The target was a DUF5615 domain-containing protein from Lewinellaceae.

Target sequence: MKFLVDTQLPFKLAVALRRMGFEASHTTDYKNGHLLDDEKIREIAIENQQVIITKDADFFNAYILFGAPPKVLYLTFGNISNKALLTYFQDHFEAIYDLFDADSEIIELSRAGYADRTLST

Starting nanobody, numbered sequentially: QVQLVESGGGLVQAGGSLRLSCVVSGSTLSGNDMGWYRQAPGKQRELVAAIDTDDDTYYVDSVKGRFTISKDNAKKTVYLQMNSLKPEDTADYFCNLKSDDDPSISVWGQGTQVTVSS

Here is the predicted structure of the unmutated complex.
Amino acid sequence: MKFLVDTQLPFKLAVALRRMGFEASHTTDYKNGHLLDDEKIREIAIENQQVIITKDADFFNAYILFGAPPKVLYLTFGNISNKALLTYFQDHFEAIYDLFDADSEIIELSRAGYADRTLST
Amino acid sequence: QVQLVESGGGLVQAGGSLRLSCVVSGSTLSGNDMGWYRQAPGKQRELVAAIDTDDDTYYVDSVKGRFTISKDNAKKTVYLQMNSLKPEDTADYFCNLKSDDDPSISVWGQGTQVTVSS
Repeated sequence: MKFLVDTQLPFKLAVALRRMGFEASHTTDYKNGHLLDDEKIREIAIENQQVIITKDADFFNAYILFGAPPKVLYLTFGNISNKALLTYFQDHFEAIYDLFDADSEIIELSRAGYADRTLST
Repeated sequence: QVQLVESGGGLVQAGGSLRLSCVVSGSTLSGNDMGWYRQAPGKQRELVAAIDTDDDTYYVDSVKGRFTISKDNAKKTVYLQMNSLKPEDTADYFCNLKSDDDPSISVWGQGTQVTVSS
């Protein structure tokens, strides 16, 4: 299972996931990746079978309208330091990974922990 | 404007060593994540090594123990020391700068070719 970290999230997050043993990339791994819009990012994620990691509600809204693929990890922390963000991922990501592997399609990660938001139909 | 210029590539026999340099102008190193990527013909660029704003390093498994990323803030230069080179290390090598403060900033150099002969 592969992950794509959206441009608005730090490159350090993609690196941290790689150091944890997960397949992860950042949109800026592409030459002009910082210029990709949300539709193009979704197309890349579908083509490469990637779960999108994002704080942008547009990906959540696209899931509501069109479903998976792509699967989405949706972050709702608000203002958060990179260090705190990495700590939340270290604490929760293995459990979140297992939910996606068990066919969950969208998971919210917040200061309160994680919640499965997968639509039942 | 921020510019990156790589140098130090060339032809080397397997088992040999090269040191790549990336000189940054128009910015400092201290606010930026620095990375070395490589791209073989017909393949997507892949991250090889990175050094972040906290001087934490990352290496892809295929180069771990053979390659070392380092930087000199005074010279605004990032290095990739490549030892025990293998034919599969043959690629164009690119330096990349990503701003920690502005996610829209990602800057590439023009690249330097590394060719490892058997």

All structures and binding effects were a model's predictions, presumably reasonable but never measured.

In round 1, the predicted outcome of mutating the binder from T to D at position 57 and K to E at position 98 was a large loss against the starting baseline. In CDR3, K98 had rested on target F11 and T28; in a different pose, E98 lay against target P10, F11 and K12 and hydrogen-bonded to the backbone there. In CDR2, D57 lost a faint contact with target R19. The charge reversal may have driven the rearrangement.

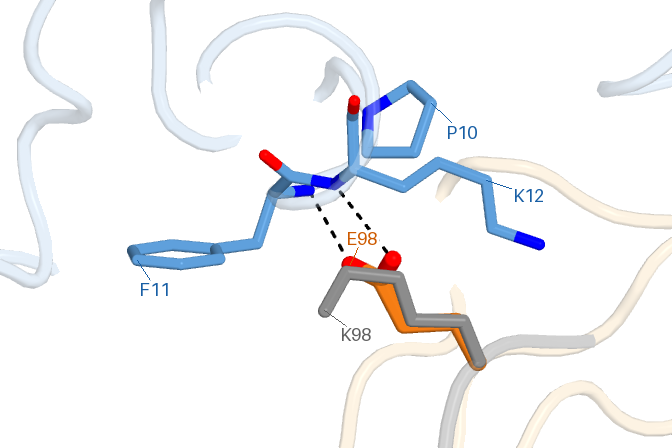
K (gray) to E (orange) at position 98 near target P10, F11 and K12 (blue), with the old binder overlaid on the new pose. These views use one predicted model apiece and draw its polar contacts as dashes; only those that persist from model to model count as bonds in the text.

Round 2 examined D to Y at position 52 and S to D at position 104, and the prediction was much weaker binding. Position 52 moved from target K12 to V15, and position 104 no longer grazed target H34. The pose shifted, gaining salt bridges to target R19 and D29 but separating binder L47 and A50 from target F11, possibly a poor trade for nonpolar packing.

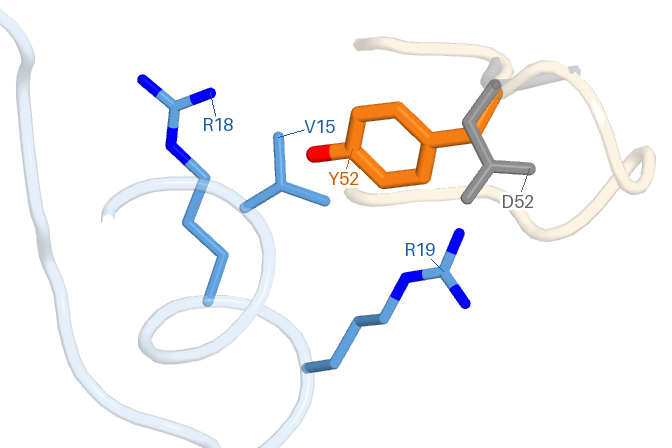
D to Y at position 52 near target V15, R18 and R19, with the old binder overlaid on the new pose.

In round 3, the binder bearing K to W at position 98 and D to E at position 100 was predicted to fall far below the baseline. K98 had contacted target F11 and T28, and D100 had formed a salt bridge with target K12. The variant could not be placed reliably, so its contacts were unknown.

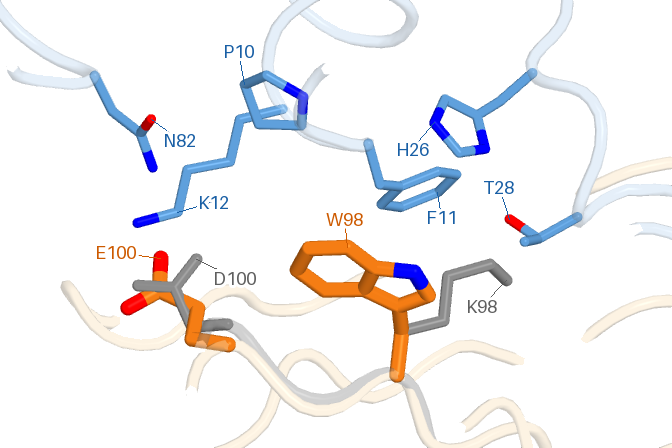
K to W at position 98 and D to E at position 100, overlaid on the earlier pose near target F11, K12 and T28.

For round 4, the computed effect of D to E at position 33 and S to L at position 104 was strongly unfavorable. D33, in CDR1, had only brushed target F11 and K12, as S104 had target H34. No dependable pose emerged, and these marginal contacts did not explain the loss.

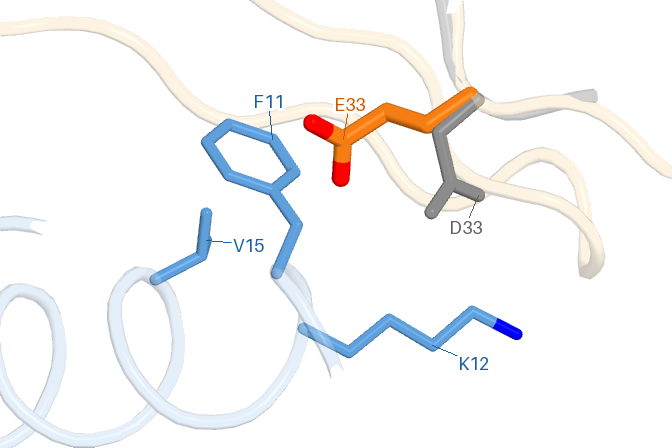
D to E at position 33, overlaid on the earlier pose near target F11, K12 and V15.

In round 5, the predicted result of K to I at position 98 and P to Q at position 103 was a large loss. The original residues had met target F11 and T28, and target Q8, respectively; the variant's placement was uncertain. Losing the lysine's charge or the proline's rigidity may have unsettled CDR3.

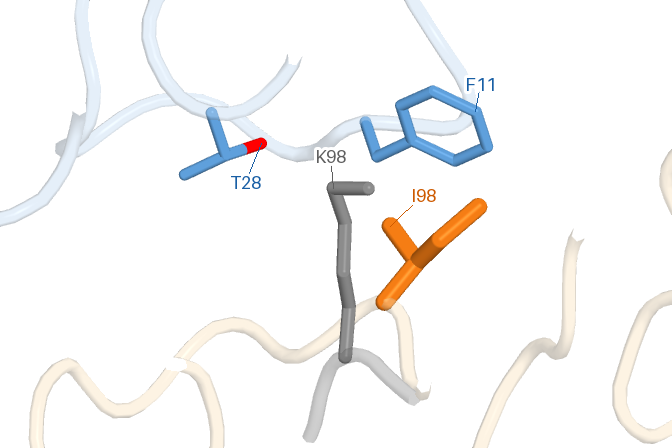
K to I at position 98, overlaid on the earlier pose near target F11 and T28.

Round 6 tested D to E at position 56 and S to D at position 104, and predicted binding was essentially unchanged. The longer E56 formed a salt bridge with target R19, which D56 had hardly reached, while position 104 still grazed target H34. The new charge pair brought no evident net benefit, and the starting design remained the baseline.

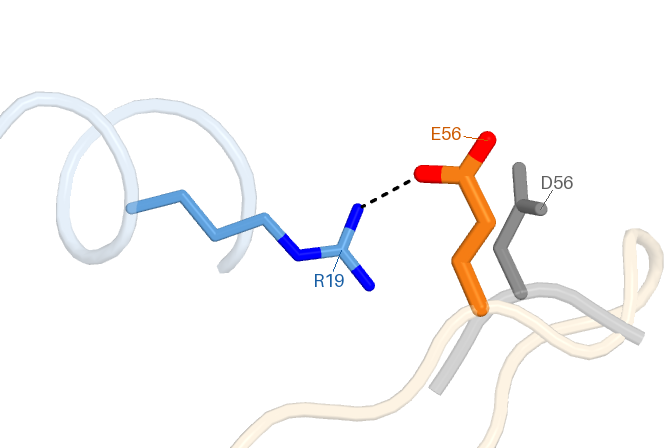
D to E at position 56 beside target R19.

In round 7, the binder carrying D to E at position 100 and S to R at position 106 was modelled as far weaker than the baseline. D100 had paired with target K12, and S106 had sat against target T28. Both replacements were longer and might have crowded these sites, although no reliable pose was available to confirm this.

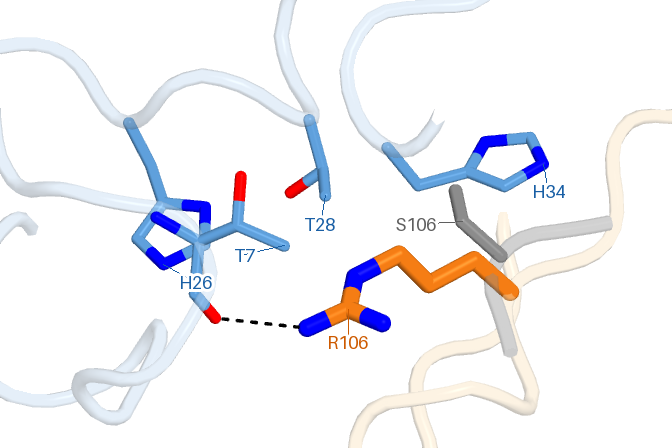
S to R at position 106 near target T7, H26, T28 and H34.

For round 8, the computed effect of D to G at position 33 and D to A at position 56 was favorable, and this variant became the baseline. G33 made no stable target contact, whereas A56 settled against target R19. Binder K98 gained hydrogen bonds to target T28, and D100 gained packing against target P10. Binder Y58 lost contact with target V15, and W108 its hydrogen bond to target K31. Removing the D33 side chain may have let CDR3 seat better, but neither mutation was tested alone.

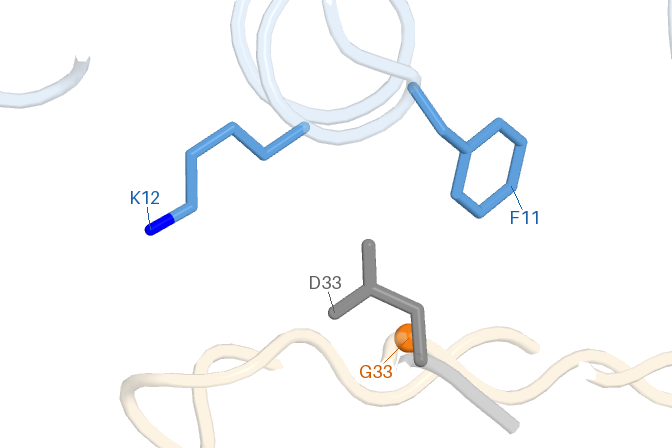
D to G at position 33 near target F11 and K12.

In round 9, the predicted outcome of D to S at position 100 and S to Y at position 104 was a large loss against the new baseline. D100 had hydrogen-bonded to the backbone of target F11 and K12, while S104 had scarcely met target H34. The new pose was unresolved, but a short, neutral serine would plausibly replace the carboxylate poorly.

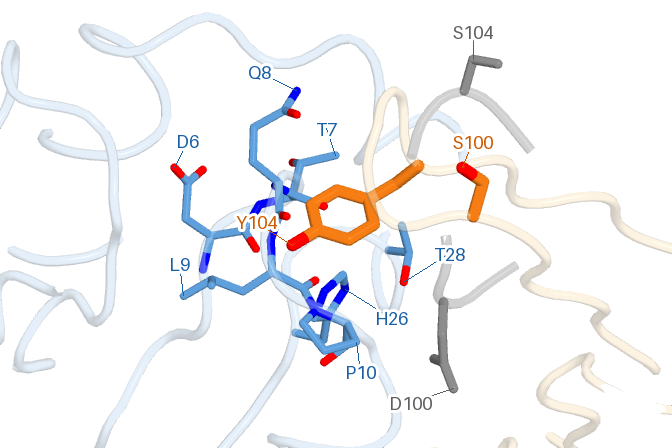
D to S at position 100 and S to Y at position 104, overlaid on the earlier pose near target T7, Q8, P10 and T28.

Round 10 examined D to S at position 52 and Y to I at position 58, and the prediction was stronger binding. S52 kept contact with target K12 and added V15. I58 lay against target V15, R18 and R19, where tyrosine had reached only R18. A closer fit along this helix apparently outweighed losing the salt bridge from binder D54 to target K12 and bringing binder R45 near the like-charged target K31. Both mutations were carried forward.

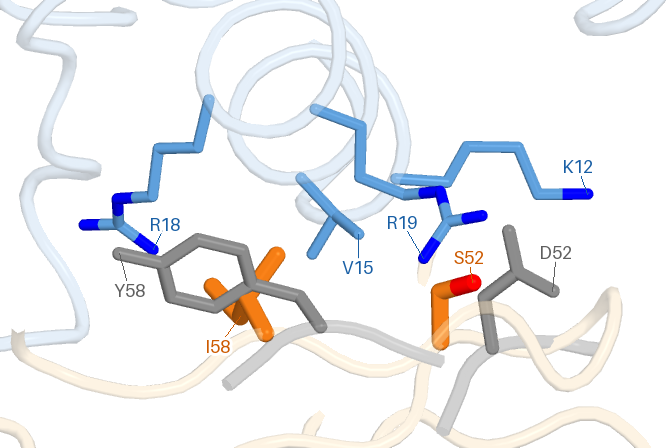
D to S at position 52 and Y to I at position 58 near target K12, V15, R18 and R19.

In round 11, the binder bearing A to D at position 56 and I to T at position 58 was predicted to outperform the baseline, and replaced it. The restored D56 now formed a salt bridge with target R19. T58 gave up R19 but kept target V15 and R18, adding a hydrogen bond to R18, and binder D54 again paired with target K12. Threonine is branched like isoleucine but polar, which may have suited this partly charged surface. The value of D56 seemed to depend on its neighbors.

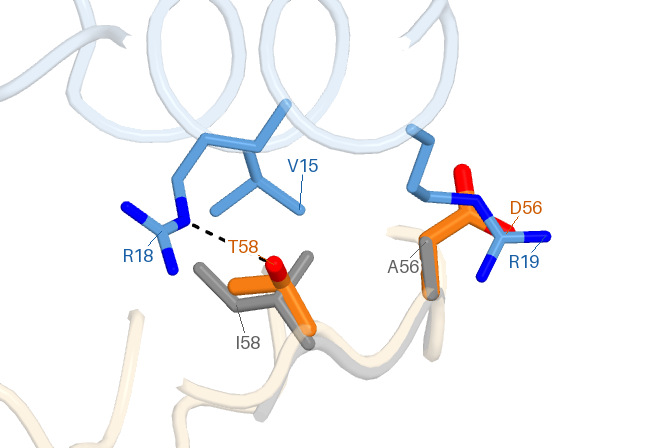
A to D at position 56 and I to T at position 58 near target V15, R18 and R19.

For round 12, the computed effect of D to V at position 56 and T to W at position 57 was unfavorable. V56 touched target V15 and R19 but could not form the salt bridge. Position 57 kept its backbone hydrogen bond to R19, making the missing charge the likelier cause.

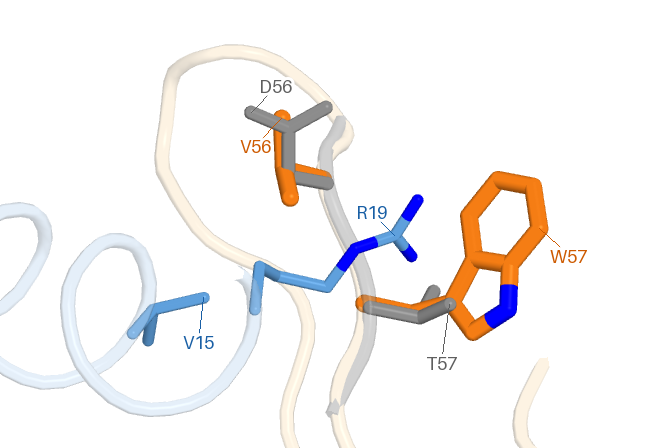
D to V at position 56 and T to W at position 57 near target V15 and R19.

In round 13, the predicted result of D to R at position 54 and P to M at position 103 was a large loss. D54 had paired with target K12, and P103 had rested on target T7. No trustworthy pose was found, though repulsion between the new arginine and K12 was a possible cause.

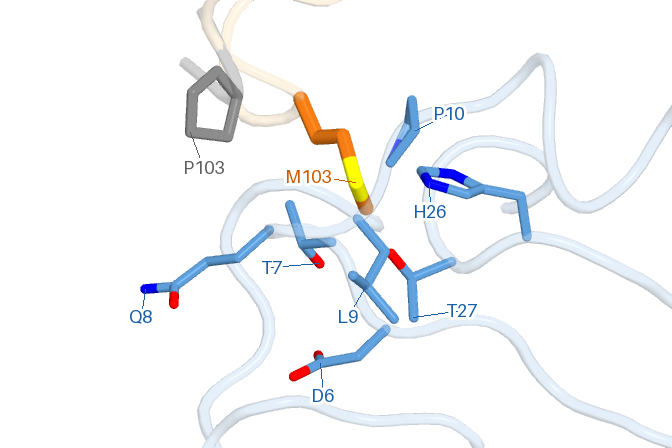
P to M at position 103, overlaid on the earlier pose near target T7, Q8 and H26.

Round 14 tested T to P at position 53 and K to W at position 98, and predicted binding fell sharply. T53 had hydrogen-bonded to target K12, and K98 by then had a salt bridge to target D29 alongside its bonds to T28. The variant could not be positioned with confidence, and neither replacement seemed equipped to reproduce that polar network.

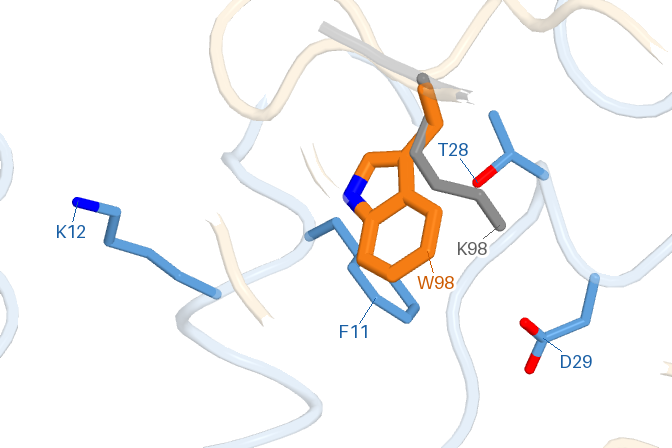
K to W at position 98, overlaid on the earlier pose near target F11, K12, T28 and D29.

In round 15, the binder carrying D to N at position 54 and K to V at position 98 was predicted to trail the baseline by a wide margin. The mutations removed the charges that had paired with target K12 and D29, which may explain why no convincing pose remained.

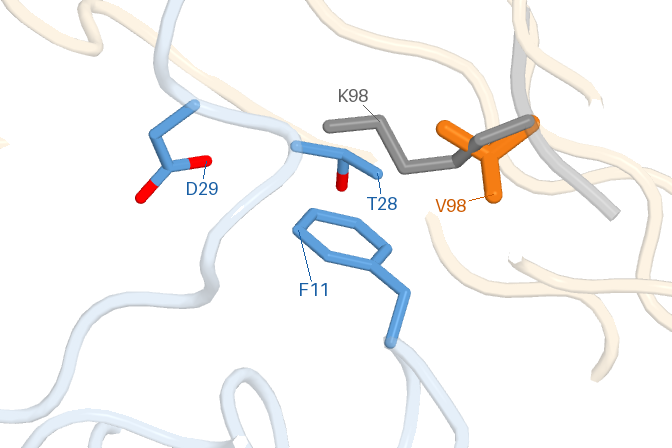
K to V at position 98, overlaid on the earlier pose near target F11, T28 and D29.

For round 16, the computed effect of D to E at position 100 and S to Q at position 106 was strongly unfavorable. D100 had engaged the charge of target K12 and the backbone of F11 and K12, while S106 had fitted against target T28 and H34. The new contacts were undetermined. Because charge was preserved, added length at either site was a plausible cause.

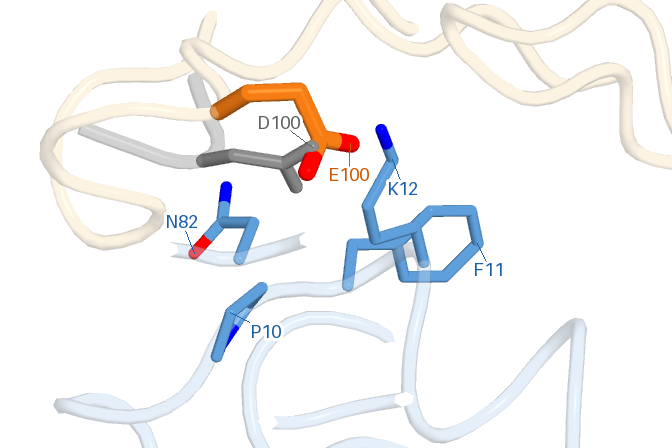
D to E at position 100 near target P10, F11, K12 and N82.

In round 17, the predicted outcome of T to F at position 58 and P to S at position 103 was a large loss. S103 still met target T7. F58 touched target R18 but lost the hydrogen bond to it and the contact with V15. The salt bridge from binder D56 to target R19 and the backbone hydrogen bond from binder Y59 to R18 also disappeared, suggesting that the ring displaced CDR2.

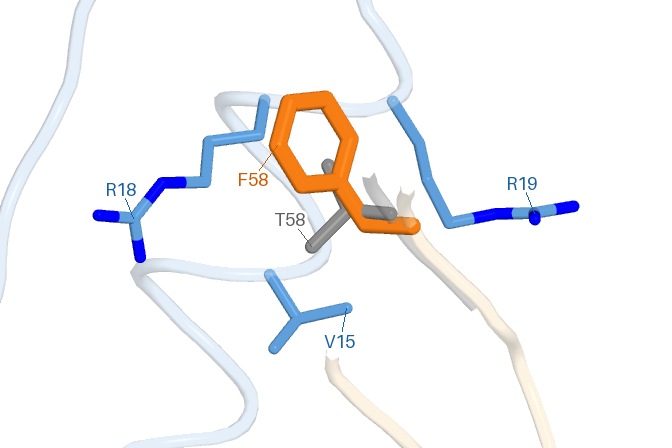
T to F at position 58 near target V15, R18 and R19.

Round 18 examined T to K at position 53 and D to E at position 100, and the prediction was much weaker binding. Both original residues had engaged target K12. The variant's pose was uncertain, but K53 may have repelled that lysine, and E100 may have fitted the adjoining backbone poorly.

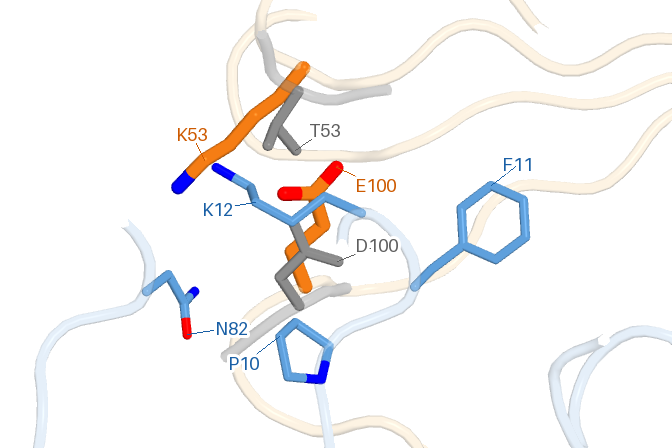
T to K at position 53 and D to E at position 100, overlaid on the earlier pose near target P10, F11 and K12.

The best design was that of round 11, predicted to bind far better than the start and modelled with a confident interface. It carried D to G at position 33, D to S at position 52 and Y to T at position 58, with position 56 back at its original D.

Final sequence: QVQLVESGGGLVQAGGSLRLSCVVSGSTLSGNGMGWYRQAPGKQRELVAAISTDDDTTYVDSVKGRFTISKDNAKKTVYLQMNSLKPEDTADYFCNLKSDDDPSISVWGQGTQVTVSS

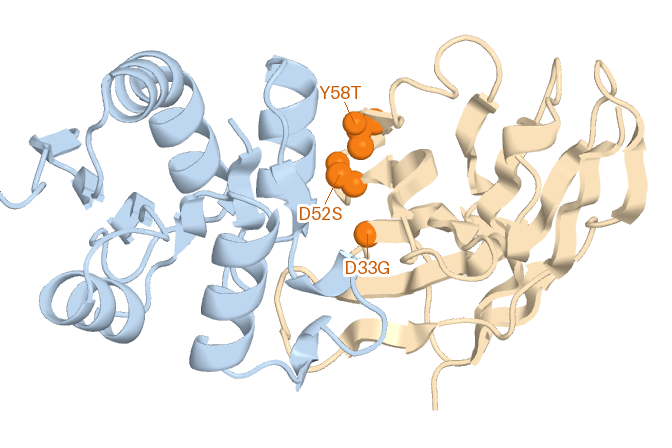
The final complex, with the target pale blue, the binder pale orange and side chains differing from the start as orange spheres.

Overall, the predictions favored compact, polar or acidic CDR2 side chains along the target's basic helix. Binder S52, T53 and D54 gathered around target K12, D56 paired with target R19, and T58 fitted against target V15 and R18. In CDR3, they favored a short acid at position 100 for target K12 and its neighboring backbone, and a lysine at position 98 spanning target F11, T28 and D29. Binder A50 on target F11 and framework Y37 on target D29 supported this interface, while position 33 needed no side chain.

The predictions disfavored an aromatic ring at position 52 or 58, a positive charge at 53 or 54, a long side chain at 106, and every tested replacement of K98, D100 or P103, including the conservative D to E at position 100. Since mutations always came in pairs, these preferences for single positions remained inferences.